Fitting a nanobody to a Penicillium ketoreductase domain protein

An arginine on a β-strand lay at the heart of this binding site, offering a positive charge to pair with and a long side chain to lean against. Nearby were a tyrosine on the same strand and helices bearing a glutamate and an aspartate. The target was a ketoreductase (KR) domain-containing protein from Penicillium, possibly just one domain of it, and the binder was a 114-residue nanobody.

Target sequence: MVLSKPDDAPVQKLFDLTGKVVAITGGGRGIGLAVATAYAEAGAKIALLYRTTATTPKTTEELACKYQAQARAYQADVTKPEKISMAINTVAEDFG

Starting nanobody: QVQLVESGGGLVQVGGSLRLSCVVSGSISDDYYLGWYRQAPGKRREMVADIFPSGYAQYAGSVKGRFTISRDNAKKTSYLQMNNVKPEDTGVYYCRLIGDYPYWGQGTQVTVSS

Modelled complex:
Amino acid sequence: MVLSKPDDAPVQKLFDLTGKVVAITGGGRGIGLAVATAYAEAGAKIALLYRTTATTPKTTEELACKYQAQARAYQADVTKPEKISMAINTVAEDFG
Amino acid sequence: QVQLVESGGGLVQVGGSLRLSCVVSGSISDDYYLGWYRQAPGKRREMVADIFPSGYAQYAGSVKGRFTISRDNAKKTSYLQMNNVKPEDTGVYYCRLIGDYPYWGQGTQVTVSS
């Protein structure tokens, strides 16, 4: 029973990440999206890094709206260290 | 390839209102994702608001309830409506595409006076 509802107050108290920023690669689909959703439910601010999944910005907006969370999408070739470093710096600047 | 030009800055009294504009030009699709940032003297640049292509907006806590970001896709223009301004709102305001390489223009100066 990993998929508890977002409005479960006891679970939220145990996993309160309010004020934290989480950067997630591959977060526009599959396991990455499930992870991003869990962090958003816990109150985290979400940065979704993606290489090619063009629907990621729309998915990010849906996540931000559903959980009233700060969420932003960043396209970066995460297989290249310099590109992911640039994306992480931008995330840090944007989430302040 | 893409240019963003900020305008609408100026002098505004504490508690007053000012509307900033950001015109987006160049080779860009209608689904661009845009943020407004500001930099006060001696401080780091900070995001104050951003807006998804659909019009869904997010705000920094320091401006929530006072600032409103909007967009007019037909004019490729974003607006930042600043209401009930405070002295700490003084700074240079910038717009930028979010999720791409950072491009910073000259910005537009907002000065809040008593």

All structures and binding outcomes here were computational predictions, and none was measured. Numbering runs sequentially along each chain and follows no antibody scheme.

In the starting model, that arginine, target R72, formed a salt bridge with binder D50 and touched binder Y33 and M47. The nanobody's second binding loop, CDR2, lay along the helix carrying target E61. Binder Y37 and R96 engaged target D94, while I98 in CDR3 rested against target Y74. Each variant was built on, and compared with, the best design so far, called the working design.

The Y33→T substitution in CDR1 improved the modelled interface. The tyrosine had leaned on target R72, whereas the smaller threonine made no consistent contact, so the contacts alone did not explain the gain. This variant became the working design.

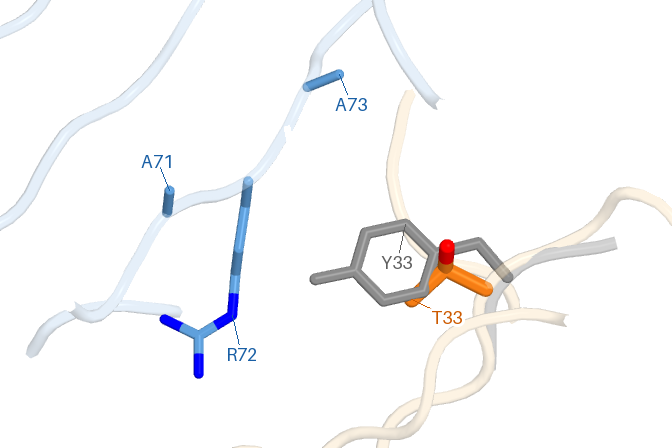
Y33→T near target A71, R72 and A73, with the old side chain in gray, the new one in orange and target residues in blue. Only one of the repeated predictions is pictured each time, with dashes for its possible hydrogen bonds; the description keeps to bonds found in a majority of the models.

With S54→T in CDR2, computed binding stayed about level. Threonine kept serine's hydrogen bond to target E61 and, being a methyl group larger, added some packing against it. That brought no clear benefit, and S54 stayed.

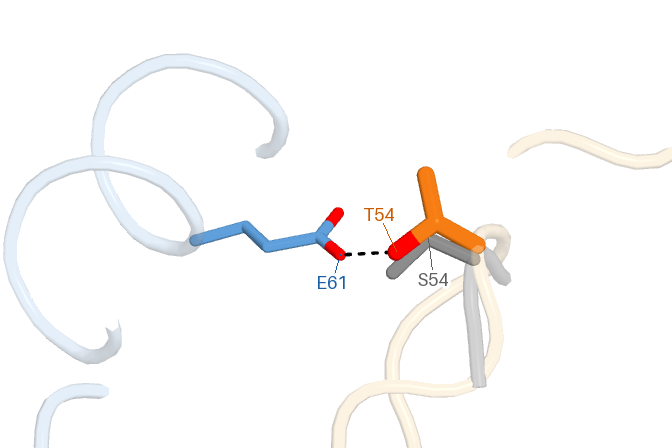
S54→T beside target E61.

F52→G, also in CDR2, ranked about the same as the working design. The ring had covered target T60 and E61, while glycine only grazed E61. However, binder P53 now met target P57, and the backbone of binder S54 and G55 hydrogen-bonded to E61, which may have made up for the lost ring. The substitution was not adopted.

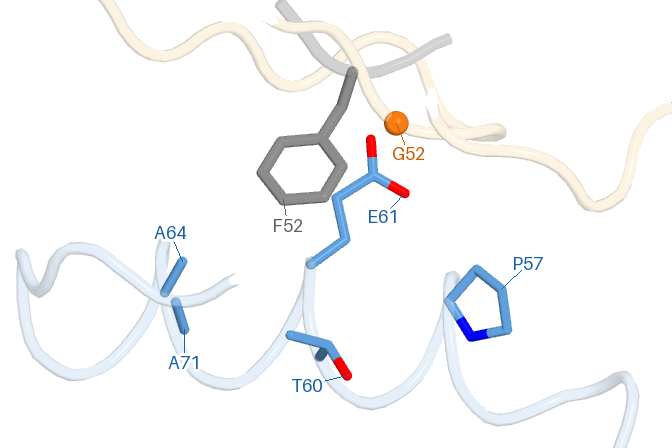
F52→G with target P57, T60, E61, A64 and A71.

Combining F52→K with R96→K in CDR3 made the modelled interface deteriorate sharply. The original residues had supplied packing against target T60 and E61 and a salt bridge to target D94. Although lysine can pair with acids, the variant could not be placed reliably, and neither substitution could be singled out as the cause.

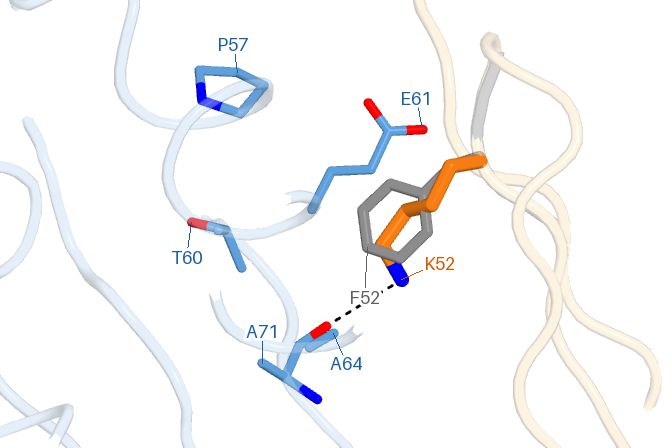
F52→K among target P57, T60, E61, A64 and A71.

D31→N in CDR1 left predicted binding essentially unchanged. Neither the aspartate nor its neutral counterpart held a lasting contact with the target, so the charge seemed to matter little in this design. D31 was retained.

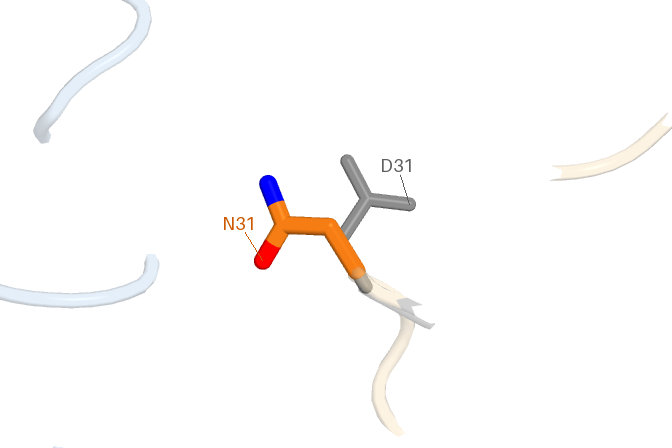
D31→N, with no target residue close enough to be drawn.

A variant carrying F52→S and Y56→F in CDR2 scored below the working design. Serine gave up the packing on target T60 and E61. F56 still touched target E61 and C65, but lost tyrosine's contact with A64, including a hydrogen bond to its backbone. The salt bridge from binder R96 to target D94 also disappeared. New contacts with target P57, Q75 and T90 apparently did not compensate, though each substitution's share of the loss was unclear.

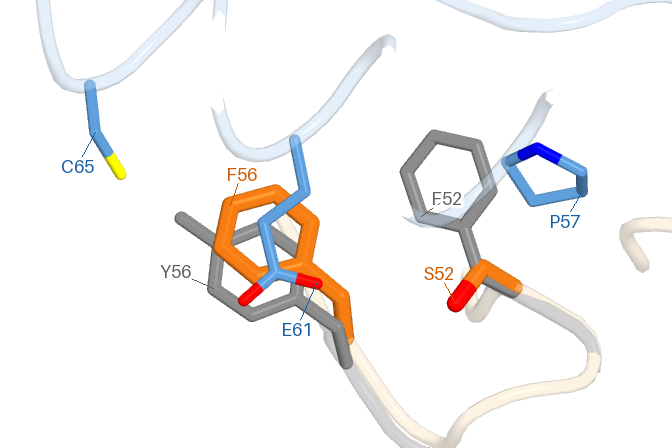
Y56→F and F52→S near target P57, E61 and C65, with the old binder laid onto the new pose.

D50→Y in CDR2 was predicted to diminish binding greatly. Aspartate had both nestled against target R72 and paired with its charge, and with tyrosine the model found no dependable arrangement. A bulky, neutral ring was probably a poor replacement for a compact acid beside the arginine.

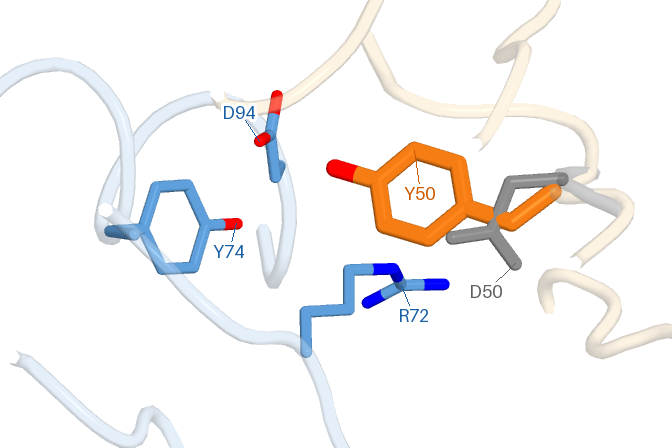
D50→Y laid onto the earlier design's pose, with target R72, Y74 and D94.

After S54→N, computed binding went down. Serine's hydroxyl had hydrogen-bonded to target E61, whereas the asparagine variant's position on the target was uncertain. Since threonine had been tolerated, a short hydroxyl side chain may suit this glutamate better than an amide does.

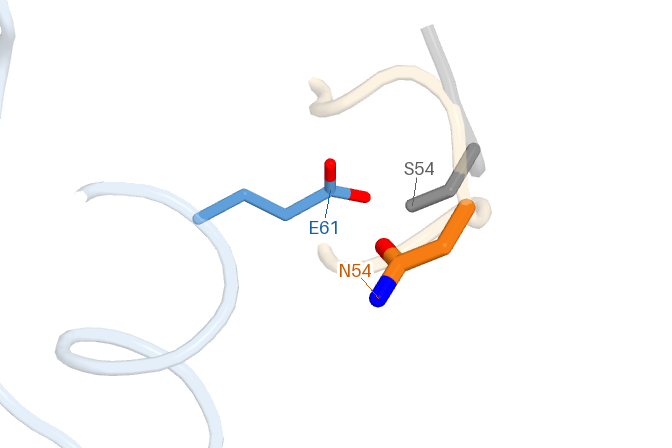
S54→N next to target E61.

Together, D50→F and Y59→T in CDR2 ranked far worse, and no trustworthy binding geometry emerged. Binder Y59 had only brushed target Q70, while D50 had held the salt bridge to R72. Losing that bridge was the likelier cause, given the tyrosine result at position 50, but this pair did not separate the two effects.

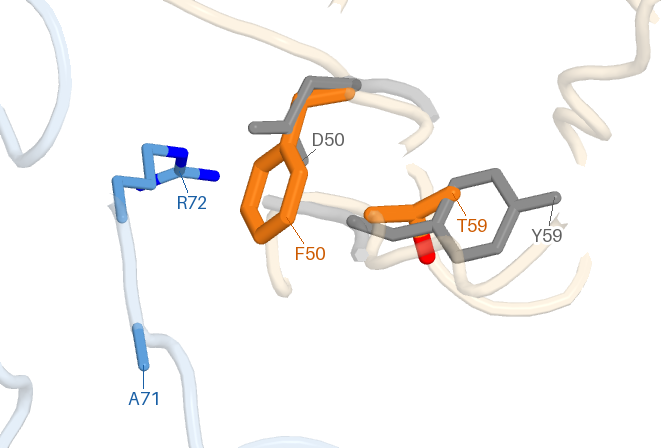
D50→F and Y59→T superimposed on the earlier design's pose, with target A71 and R72.

The modelled interface deteriorated with I98→F in CDR3. Isoleucine had sat against target Y74, but the phenylalanine variant had no well-defined placement. Both side chains are hydrophobic, so the ring's size or shape may have been the difficulty.

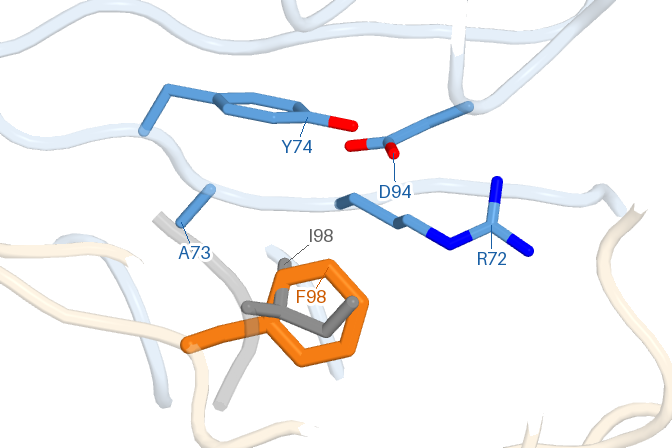
I98→F with target R72, A73, Y74 and D94.

Pairing T33→F with F52→G was predicted to boost binding, and both entered the working design. Where threonine had made no stable contact, F33 reached target P57, T60 and E61 on the helix and R72 and A73 on the strand. The nanobody shifted, bringing its P53 against target P57, K58 and E61 and losing the bridge from its R96 to target D94. G52 hardly met E61. Because F52→G alone had been neutral, the gain seemed to require F33, perhaps using room vacated by the old ring at position 52. F33 was not tested without the glycine.

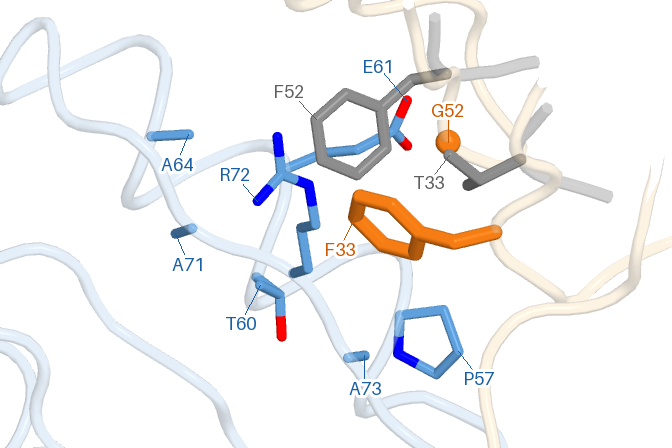
T33→F and F52→G with target P57, T60, E61, A64, A71, R72 and A73.

S54→R plus G99→D in CDR3 sent computed binding steeply down. Arginine kept the backbone hydrogen bond to target E61, lay against K58, E61 and E62, and formed a salt bridge with E62, but serine's side-chain bond was gone. Binder D99 made a backbone bond with target Q75, which glycine had only skimmed, while binder D100 lost its hold on target Q75, D77 and K83. Those losses may have outweighed the gains, which also included salt bridges to target K58 and D94. Neither substitution was tested alone.

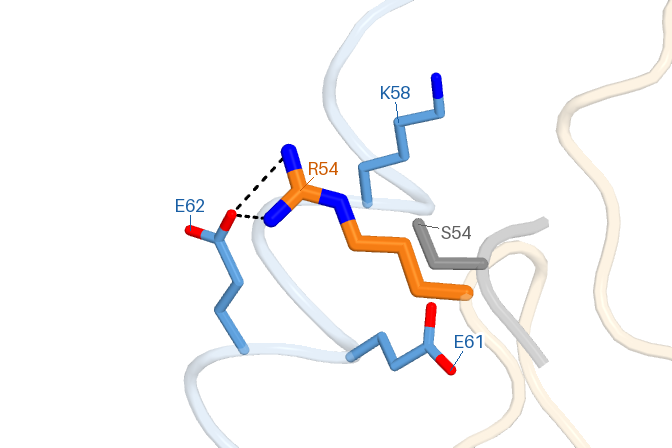
S54→R beside target K58, E61 and E62.

The G52→D variant scored far below the working design. Glycine had made only glancing contact with target E61, and aspartate left the complex without a reliable arrangement. An acid here could plausibly repel E61 or crowd the binder's F33.

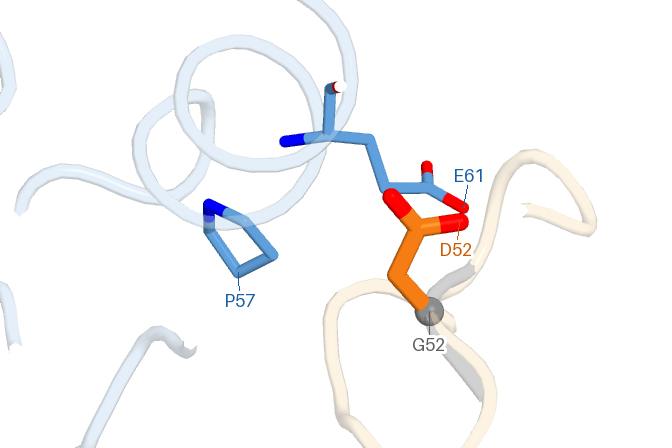
G52→D laid onto the earlier design's pose, with target P57 and E61.

I98→L improved the modelled interface greatly and was carried forward. Leucine kept the contact with target Y74, added packing against R72 and formed a backbone-to-backbone hydrogen bond with Q75. It has the same atoms as isoleucine but branches one carbon farther from the backbone, which may have let CDR3 settle more closely along the target strand.

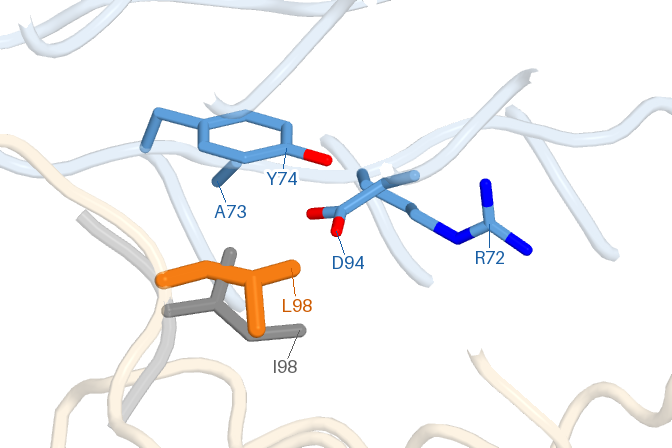
I98→L among target R72, A73, Y74 and D94.

G55→K in CDR2 made little difference to computed binding, so glycine stayed. Both residues hydrogen-bonded to target E61 through the backbone, and the lysine side chain found no partner of its own.

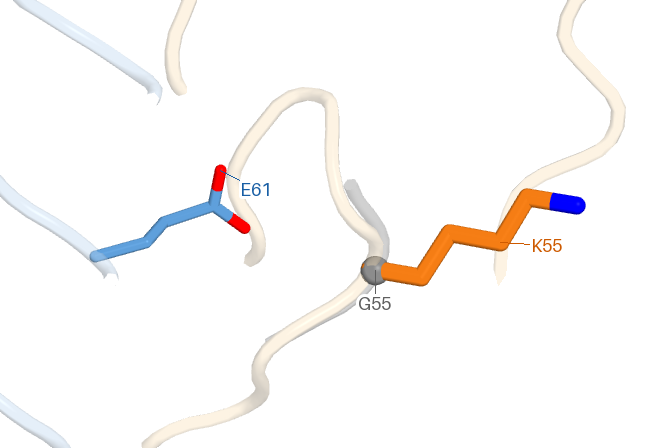
G55→K near target E61.

L98→T ranked far worse than the working design. Threonine still touched target Y74 and hydrogen-bonded to the backbone of A73, and binder D31 gained a salt bridge to target K58. Leucine's packing on R72 and backbone bond to Q75 were lost, however, suggesting that they were worth more than the new polar contacts.

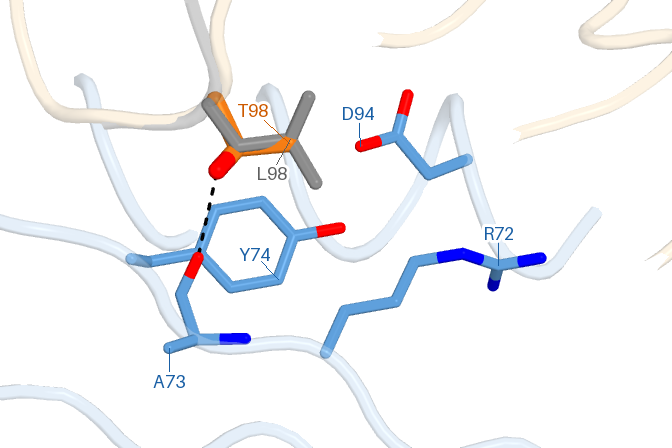
L98→T with target R72, A73, Y74 and D94.

Y56→W scored about level with the working design and was not kept. Tryptophan reproduced tyrosine's backbone hydrogen bond to target E61 and its packing against E61, A64 and C65, so the larger ring added no new partner.

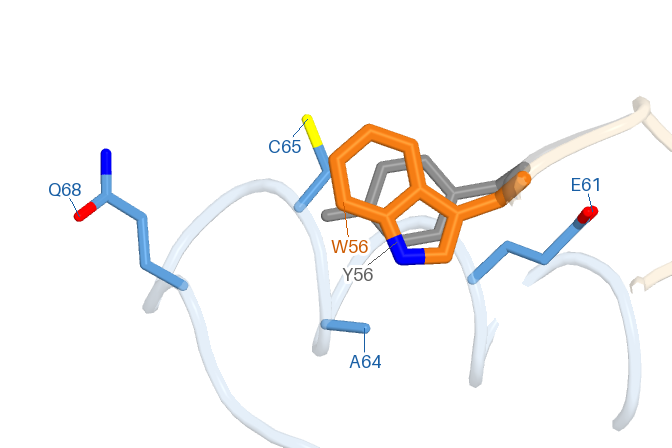
Y56→W beside target E61, A64, C65 and Q68.

With Y56→L, predicted binding held roughly steady. Leucine retained the backbone bond and packing at target E61 but no longer reached A64 or C65, which implied that those contacts contributed little in this design. Y56 remained.

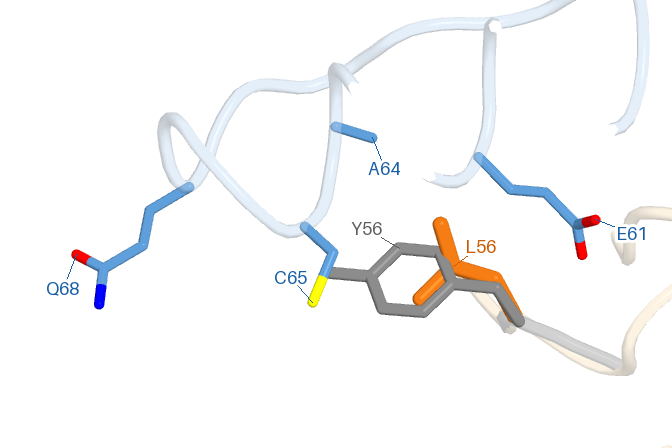
Y56→L beside target E61, A64, C65 and Q68.

L98→N was predicted to diminish binding severely. Like threonine, asparagine touched target Y74 and bonded to the A73 backbone while giving up the R72 packing and the Q75 bond. It resembles leucine in shape, so its polarity was the probable drawback.

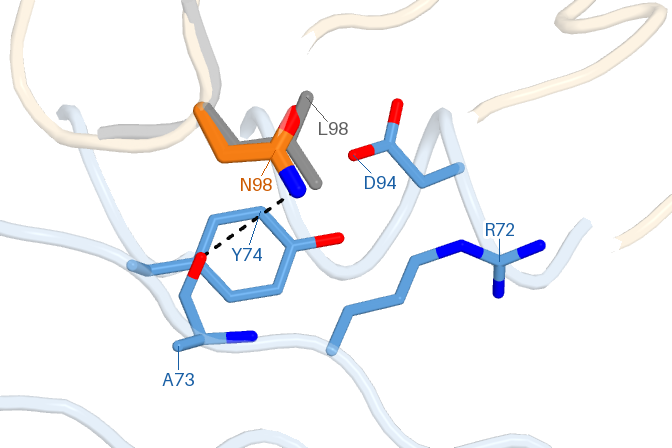
L98→N near target R72, A73, Y74 and D94.

The best design overall carried Y33→F, F52→G and I98→L, having reached F33 by way of threonine. It ranked far better than the starting nanobody, and its interface was predicted with confidence.

Final nanobody: QVQLVESGGGLVQVGGSLRLSCVVSGSISDDYFLGWYRQAPGKRREMVADIGPSGYAQYAGSVKGRFTISRDNAKKTSYLQMNNVKPEDTGVYYCRLLGDYPYWGQGTQVTVSS

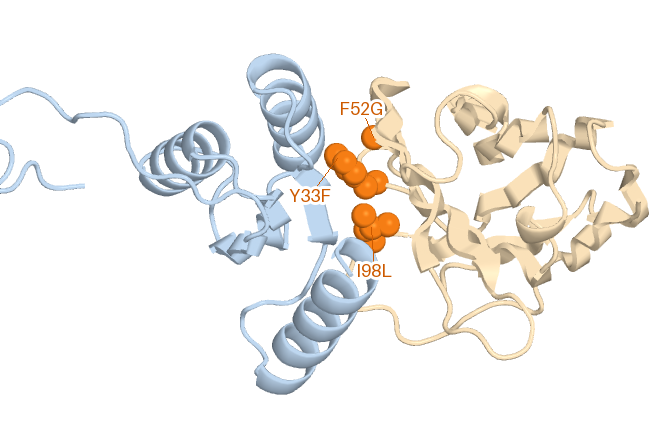
The whole final complex, with the target in pale blue, the binder in pale orange and the side chains that differ from the start as orange spheres.

The predictions favored a binder that surrounded target R72. That meant an aspartate at position 50 to pair with its charge, a leucine at 98 to lie against both R72 and Y74, and a phenylalanine at 33, accompanied by glycine at 52, to span strand and helix. Target E61 was best served by the CDR2 backbone and a small hydroxyl side chain at 54, while binder position 55 tolerated lysine and 56 accepted tryptophan or leucine. Binder D100 extended the interface along target Q75 to D77, and framework Y37 and M47 covered target D94, although none of these three was varied.

The changes to avoid, by the same predictions, were aromatic rings in place of the acid at binder position 50, charged residues at 52, longer polar side chains at 54, and phenylalanine or polar residues at 98, with some of that evidence coming from paired substitutions. Extra salt bridges did not ensure a better rank. The models preferred a preserved charge pair at target R72, with closely fitting hydrophobic side chains around it and backbone hydrogen bonds on either side.